# Side-chain changes in a nanobody against an Alteromonas carrier domain

The target was a carrier domain-containing protein from Alteromonas, of which this sequence may represent one domain. The site was a largely helical surface mixing acidic, polar and aromatic side chains.

Target: MSLSHITQFIVEYIEENTSEAAPSIDATTEFATSGILDSFAILNLIITLESEFEIKFSIDELSDESIRTVGPLAKLVHAKRGDS

Starting nanobody (VHH): QVQLVESGGGLVQAGGSLRLSCGASGTDLSKAYNGWYRQASGKQRELVASISKRDRIVYADSVKGRFTISRDNAKNTVYLQMNSLKPEDTAVYYCKAIRFYPYYTEKYWGQGTQVTVSS

Folding the sequences together gives this model.
């Protein structure tokens, strides 16, 4: 399982769940305060990542503002798969 | 009911080629994130290749340059062309389709097809 795969998965999720026609989605995309994803879509993203990659996020990780951006979120998922 | 059915597996000598097919019914693969996964005996299932709704493709490093994923939307079918096969490619190969929705995600698996590569 690679960082590229995780990143692409998150990008695909955002492209299918954006509330408006968004510009190109990539690793630099901030998806929360930008309005690209609403709070339910963000929650569903977290649940989907936990199920797909067989990981669990901690409360501290979920509180971290940096994981509201595609790249940092993908890196966190990748690191947690390596620790499993 | 959604069904994914893999075909094209079998026994092949190292250096040979196989083409796997995944036909779908009950869901439109043109709207899905599609992937091929494999599971060797005693190992966890791993991604081999994925293709997004927008034709963005990712390969596992171990198969890059040898395997090609593609989708034929008219036939509602995803393919995996496997060239230069090695014994370490021996596994059950599974097709997966993922449909994303605003509040939930649907995931579907095929039953798998065995690929055995002899040295």
């Amino acid at each position: 399982m690679s960082l590229s795969h995780i990143t692409q998965f998150i990008v695909e999720y955002i492209e299918e769940n954006t509330s408006e026609a968004a510009p190109s989605i990539d690793a630099t995309t901030e998806f929360a305060t930008s309005g690209i994803l609403d709070s339910f879509a963000i929650l569903n993203l977290i649940i989907t990542l936990e199920s797909e990659f067989e990981i669990k996020f901690s409360i501290d990780e979920l509180s971290d503002e940096s994981i509201r951006t595609v790249g940092p979120l993908a890196k966190l998922v990748h690191a947690k798969r390596g620790d499993s | 009911q959604v069904q994914l059915v893999e075909s094209g597996g079998g026994l092949v000598q190292a250096g040979g080629s196989l083409r796997l097919s995944c036909g779908a019914s009950g869901t439109d693969l043109s709207k899905a994130y599609n992937g091929w996964y494999r599971q060797a005996s005693g190992k966890q299932r791993e991604l081999v290749a994925s293709i997004s709704k927008r034709d963005r493709i990712v390969y596992a490093d171990s198969v890059k340059g040898r395997f090609t994923i593609s989708r034929d939307n008219a036939k509602n079918t995803v393919y995996l062309q496997m060239n230069s096969l090695k014994p370490e490619d021996t596994a059950v190969y599974y097709c997966k389709a993922i449909r994303f929705y605003p509040y939930y995600t649907e995931k579907y698996w095929g039953q798998g097809t065995q690929v055995t590569v002899s040295s």

All structures and binding outcomes here were computed by a model, not measured. Numbering runs sequentially along each chain rather than following an antibody scheme.

Initially, the binder's CDR1 and CDR2 faced the target's first helix, from His5 to Glu16, while CDR3 also reached target Phe40, Thr48, Ser51 and Glu52. Each step changed the binder and was compared with the template, the best design so far, beginning with the starting nanobody.

## 1. Tyr103Val

Tyr103Val decreased predicted affinity. In CDR3, the tyrosine had packed against target Phe40, whereas valine only grazed Phe40 and Asn44. The shorter side chain probably could not replace the contact between aromatic rings.

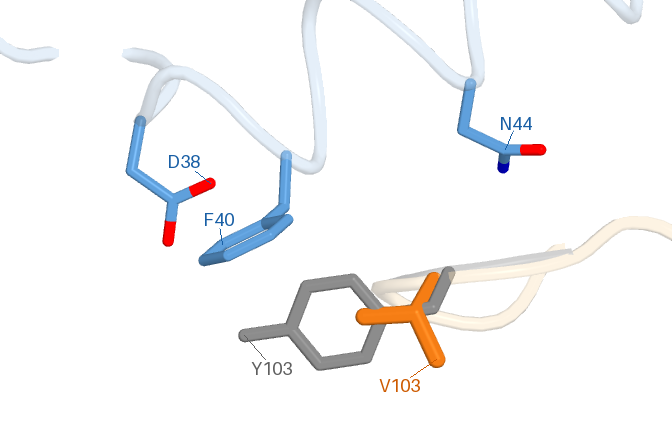
Tyr103Val near target Asp38, Phe40 and Asn44, with the old side chain gray, the new one orange and target residues blue. Each close-up shows one of several predicted models, with close polar atoms joined by dashes; some don't hold up in repeat predictions, and the text doesn't count them.

## 2. Ser52Ala

With Ser52Ala, computed binding was essentially unchanged. This CDR2 serine had made only marginal contact with target Gln8 and Glu12, and alanine settled against Gln8. The hydroxyl apparently contributed little in this template, which was retained.

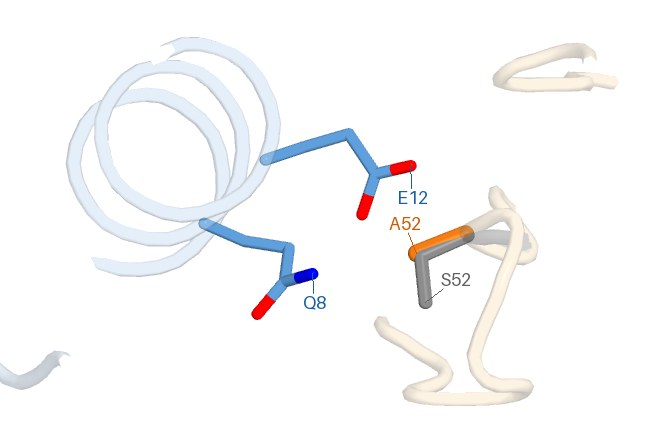
Ser52Ala beside target Gln8 and Glu12.

## 3. Tyr103Ile

Computed binding went down with Tyr103Ile. The model could not place the variant reliably, leaving its contacts unknown. Together with the valine result, this suggested that a branched aliphatic group was a poor substitute for a ring beside target Phe40.

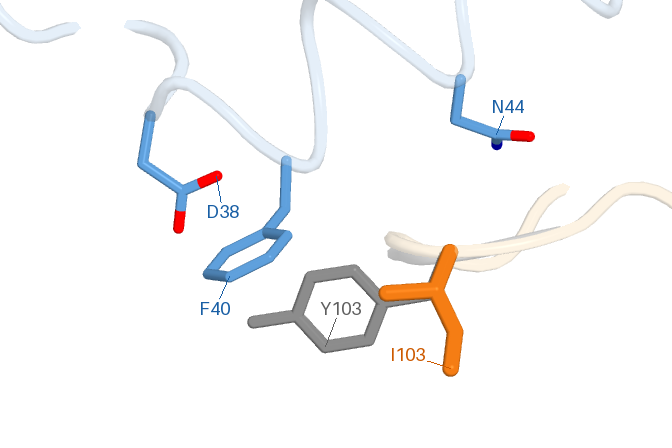
Tyr103Ile near target Asp38, Phe40 and Asn44.

## 4. Pro102Ile + Tyr103Val

Pro102Ile + Tyr103Val decreased predicted affinity sharply, and no dependable binding mode emerged. In CDR3, Pro102 had only brushed target Asn17. Because the decrease exceeded that of Tyr103Val alone, isoleucine seemed to add a penalty, perhaps by altering the loop's shape.

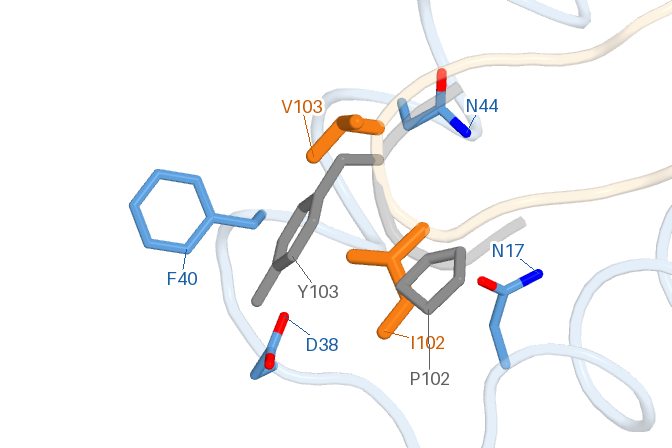
Pro102Ile + Tyr103Val with target Asn17, Asp38, Phe40 and Asn44.

## 5. Ser52Lys + Pro102Val

After Ser52Lys + Pro102Val, computed binding went down steeply. Both original residues had touched the target only lightly, and the variant's placement was uncertain. Lysine may have crowded the space beside target Gln8 and Glu12, or valine may have disturbed CDR3.

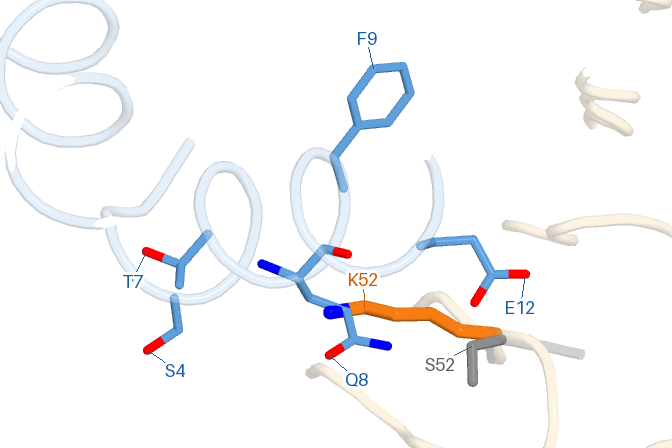
Ser52Lys, with the variant laid onto the earlier design's pose, near target Gln8, Phe9 and Glu12.

## 6. Tyr33Val + Tyr101Asp + Tyr103Gly

Tyr33Val + Tyr101Asp + Tyr103Gly produced a large decrease in predicted affinity, with no reliable complex. The changes removed the CDR1 ring that had lain against target His5, Gln8, Phe9 and Glu12, along with the ring against Phe40. Aspartate also brought negative charge toward an acidic surface. Any of these could have contributed.

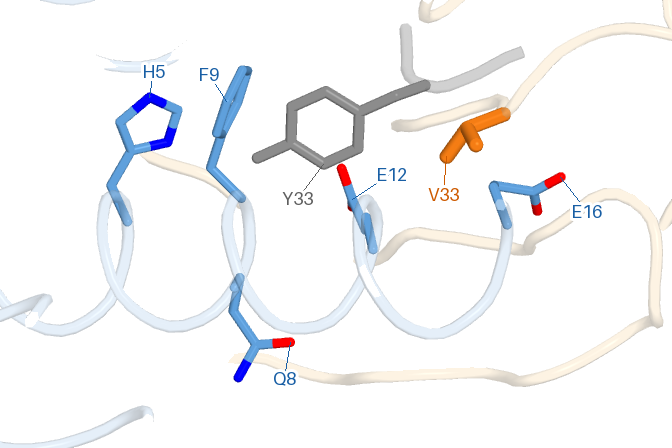
Tyr33Val among target His5, Gln8, Phe9, Glu12 and Glu16.

## 7. Tyr33Leu + Arg54Ile + Tyr104Glu

Predicted affinity also decreased greatly with Tyr33Leu + Arg54Ile + Tyr104Glu, and the variant could not be positioned with confidence. Isoleucine could not form the salt bridges that CDR2 Arg54 had made with target Glu15 and Glu16, while glutamate replaced a tyrosine that skimmed Asn44. The shift toward negative charge was a plausible cause, although no change was isolated.

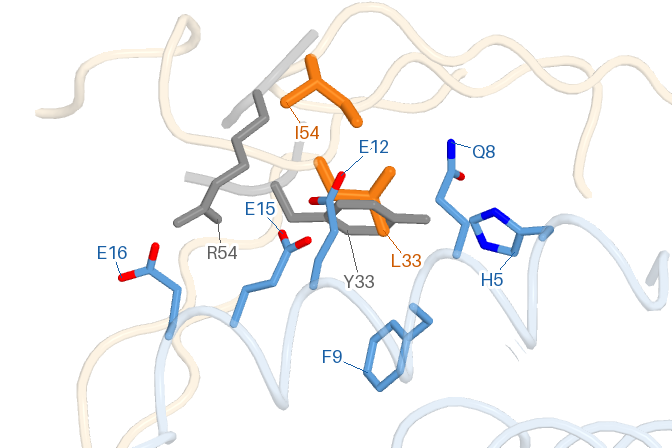
Tyr33Leu + Arg54Ile facing target His5, Phe9, Glu12, Glu15 and Glu16.

## 8. Phe100Met + Tyr101Ile

Phe100Met + Tyr101Ile made computed binding go down and left the binding mode unresolved. CDR3 Phe100 had nestled among target Phe9, Glu12, Tyr13 and Glu16, whereas Tyr101 had been peripheral, near Asn17 and Asn44. Losing the flat, rigid phenyl ring was the likelier explanation, but it was not tested separately.

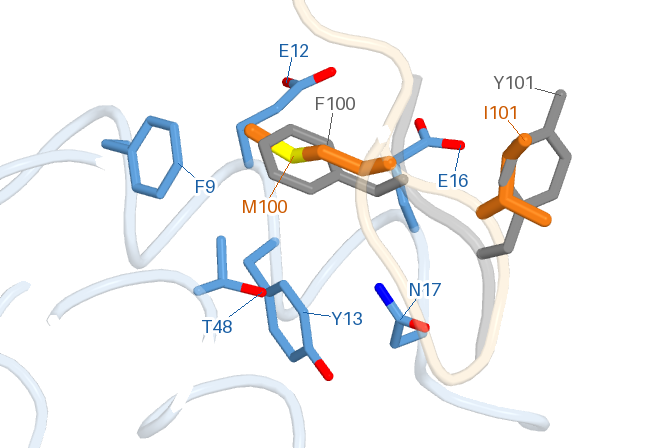
Phe100Met + Tyr101Ile near target Phe9, Glu12, Tyr13, Glu16 and Asn17.

## 9. Val58Phe

Val58Phe left predicted affinity about level. This CDR2 valine had packed against target His5 and Gln8, and phenylalanine kept only His5, while binder Ser52 gained a hydrogen bond to Glu12. The extra bulk offered no evident advantage, and the starting design remained the template.

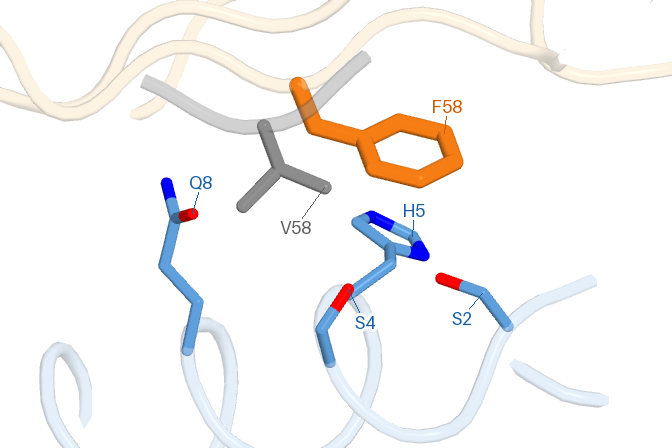
Val58Phe near target Ser2, Ser4, His5 and Gln8.

## 10. Lys107Met

Lys107Met increased predicted affinity greatly and became the template. Late in CDR3, lysine had formed a hydrogen bond to target Ser51 and a salt bridge with Glu52, and methionine packed against both instead. Binder Ser52 gained a hydrogen bond to target Glu12, while Lys53 lost its backbone bond there. Methionine may have covered this patch without the cost of stripping water from a charged group.

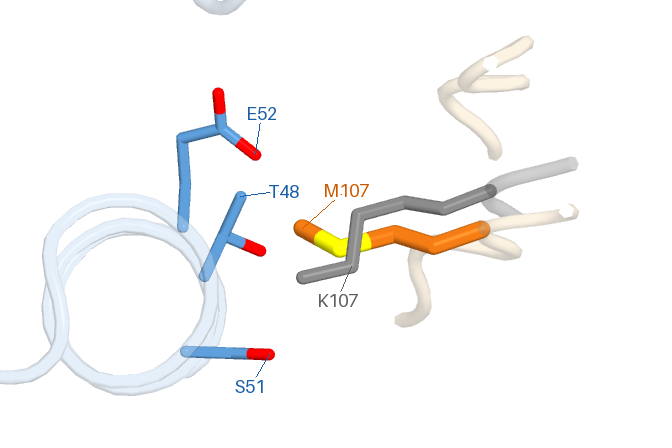
Lys107Met beside target Thr48, Ser51 and Glu52.

## 11. Pro102Asn + Met107Lys

With Pro102Asn + Met107Lys, computed binding went down markedly. Lysine recovered its polar contacts with target Ser51 and Glu52, Asn102 merely grazed Glu16 and Asn17, and binder Thr105 lost a hydrogen bond to Asn44. Reversing the preceding gain could have explained much of the decrease, so asparagine's own effect was unclear. The template kept Met107.

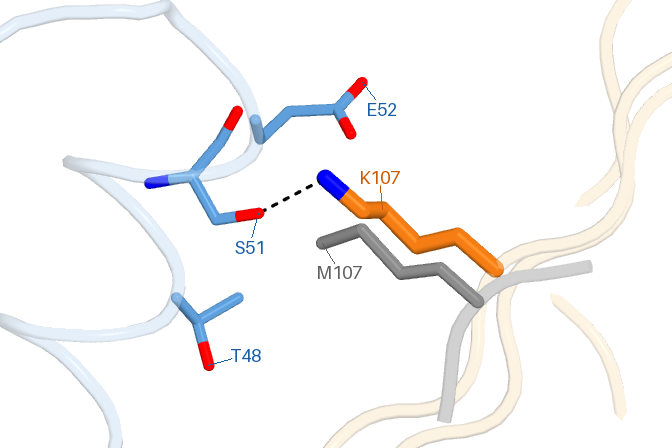
Met107Lys beside target Thr48, Ser51 and Glu52.

## 12. Tyr33Phe + Lys53Ser + Met107Lys

Computed binding went up with Tyr33Phe + Lys53Ser + Met107Lys, and all three changes entered the template. Phe33 gave up the tyrosine's hydrogen bond to target His5 but packed against His5, Gln8, Phe9 and Glu12, while binder Ser50 took up a bond to His5. In CDR2, Ser53 traded lysine's salt bridge with target Glu16 for side-chain and backbone hydrogen bonds to Glu12.

Lys107 again engaged target Ser51 and Glu52. Since methionine had been favored there, the gain probably arose from a closer fit at position 33, 53 or both.

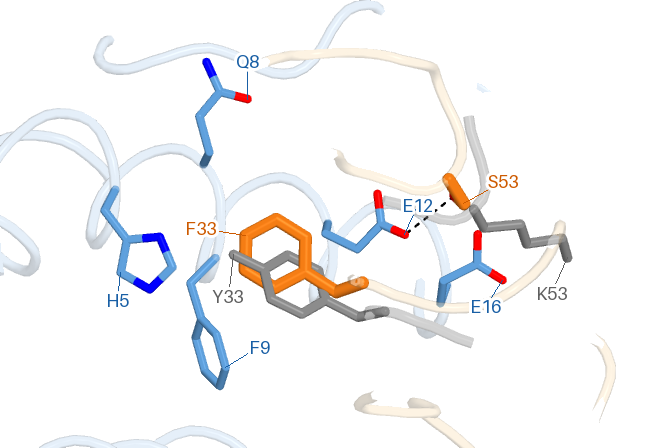
Tyr33Phe + Lys53Ser facing target His5, Gln8, Phe9, Glu12 and Glu16.

## 13. Tyr101Pro + Pro102Asn

Tyr101Pro + Pro102Asn increased predicted affinity and was carried forward. Both positions had been marginal contacts. Pro101 remained so, but Asn102 formed a backbone hydrogen bond to target Asn17. Binder Phe100 gained backbone bonds to Glu16 and Asn17, and Arg99 replaced Arg54 as the salt-bridge partner of Glu16. Binder Tyr103 left target Phe40. Moving the proline probably reshaped CDR3 and presented its backbone to the helix end.

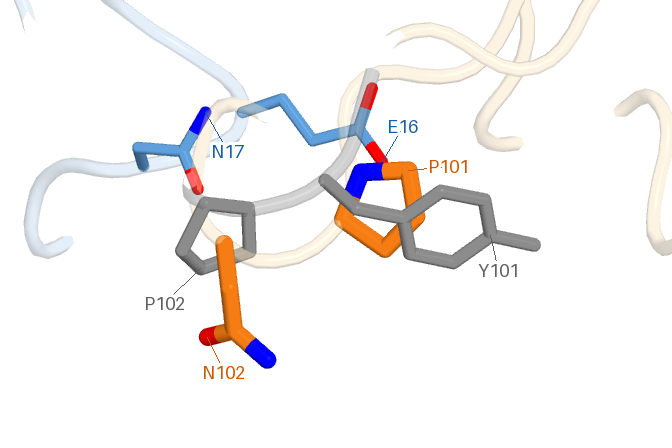
Tyr101Pro + Pro102Asn beside target Glu16 and Asn17.

## 14. Phe33Leu

Predicted affinity held roughly steady with Phe33Leu. Leucine lost target His5 but still packed against Gln8, Phe9 and Glu12, and binder Ser50 and Arg56 gained hydrogen bonds to Gln8. A sizable nonpolar group thus seemed sufficient here, even without a ring. The template kept Phe33.

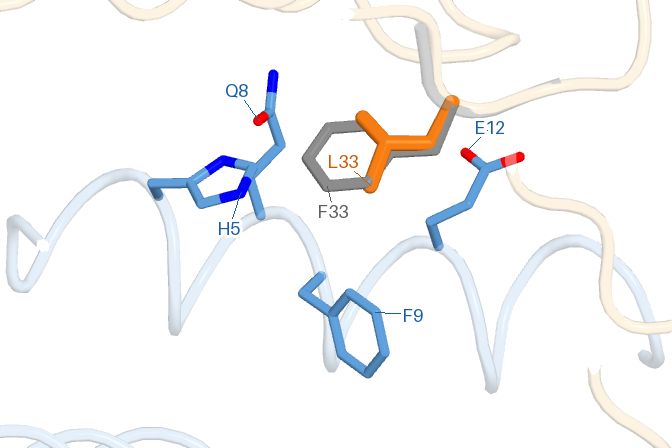
Phe33Leu among target His5, Gln8, Phe9 and Glu12.

## 15. Phe33Ser + Tyr104Phe

Phe33Ser + Tyr104Phe sent computed binding sharply down. Serine retained only a slight contact with target Glu12, whereas Phe104 packed against Phe40 as the tyrosine had in this template. Lost packing at position 33 was therefore the more likely cause.

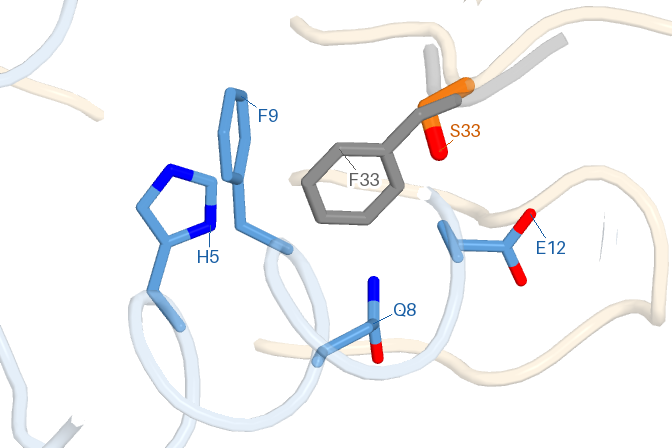
Phe33Ser facing target His5, Gln8, Phe9 and Glu12.

## 16. Ser50Arg + Ser52Tyr

Predicted affinity decreased with Ser50Arg + Ser52Tyr. Arg50 exchanged serine's hydrogen bond to target His5 for packing on Phe9 and a salt bridge with Glu52, and Tyr52 lay against Gln8, Phe9 and Glu12. The binder shifted, with its Phe33 leaving His5 and Gln8 and its Leu47 leaving His5. The larger CDR2 side chains appeared to displace better-fitting contacts.

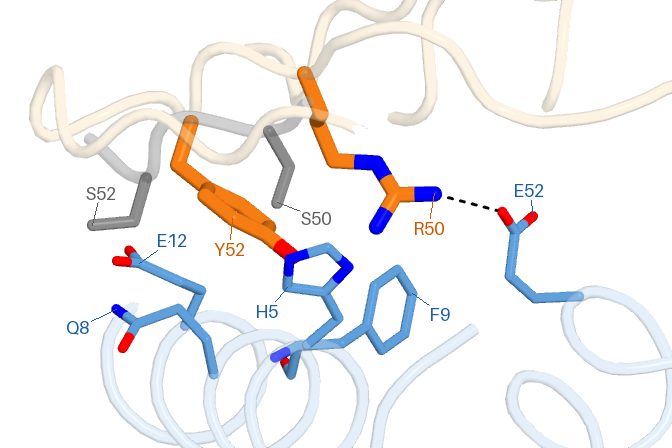
Ser50Arg + Ser52Tyr near target His5, Gln8, Phe9, Glu12 and Glu52.

## The best design and the target's preferences

The best design came from step 13 and differed from the start by Tyr33Phe + Lys53Ser + Tyr101Pro + Pro102Asn. Its predicted affinity was greatly increased, and its interface was modelled with confidence.

Final nanobody: QVQLVESGGGLVQAGGSLRLSCGASGTDLSKAFNGWYRQASGKQRELVASISSRDRIVYADSVKGRFTISRDNAKNTVYLQMNSLKPEDTAVYYCKAIRFPNYYTEKYWGQGTQVTVSS

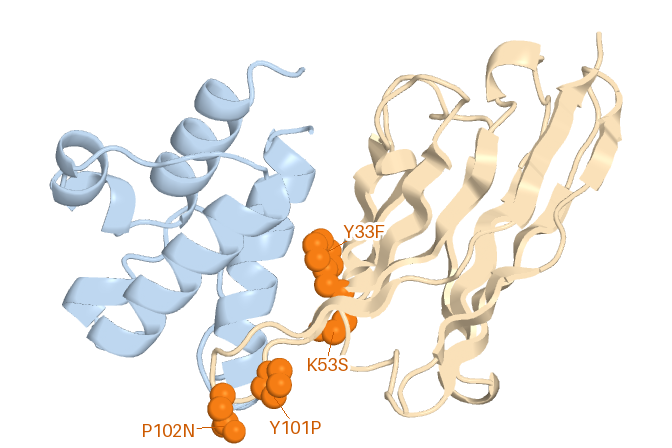
The whole final complex, with the target pale blue, the binder pale orange and side chains that differ from the start as orange spheres.

The predictions favored nonpolar packing around target Phe9, supplied by phenylalanine or leucine at binder position 33, together with Ile98 and Phe100. Positive residues met the surrounding glutamates: binder Arg54 and Arg56 at Glu15, Arg99 at Glu16, and Lys96 and Lys107 at Glu52. Charge pairing was not always preferred, however. Ser53 bonded to target Glu12 in place of a lysine bridging Glu16, and methionine outperformed lysine at 107, although it was not tried in the final design.

In CDR3, the model favored Pro101 with Asn102, accompanied by backbone hydrogen bonds to target Glu16 and Asn17. Aromatic residues covered the adjoining surface, with binder Tyr103 against target Tyr13, Asn17, Leu37 and Ala41, and Tyr104 against Phe40.

The predictions argued against valine or isoleucine at 103. Less directly, because they came in combinations, they also disfavored small residues at 33, bulky residues at 50 and 52, branched residues at 102, loss of Arg54 or Phe100, and acidic residues added to CDR3.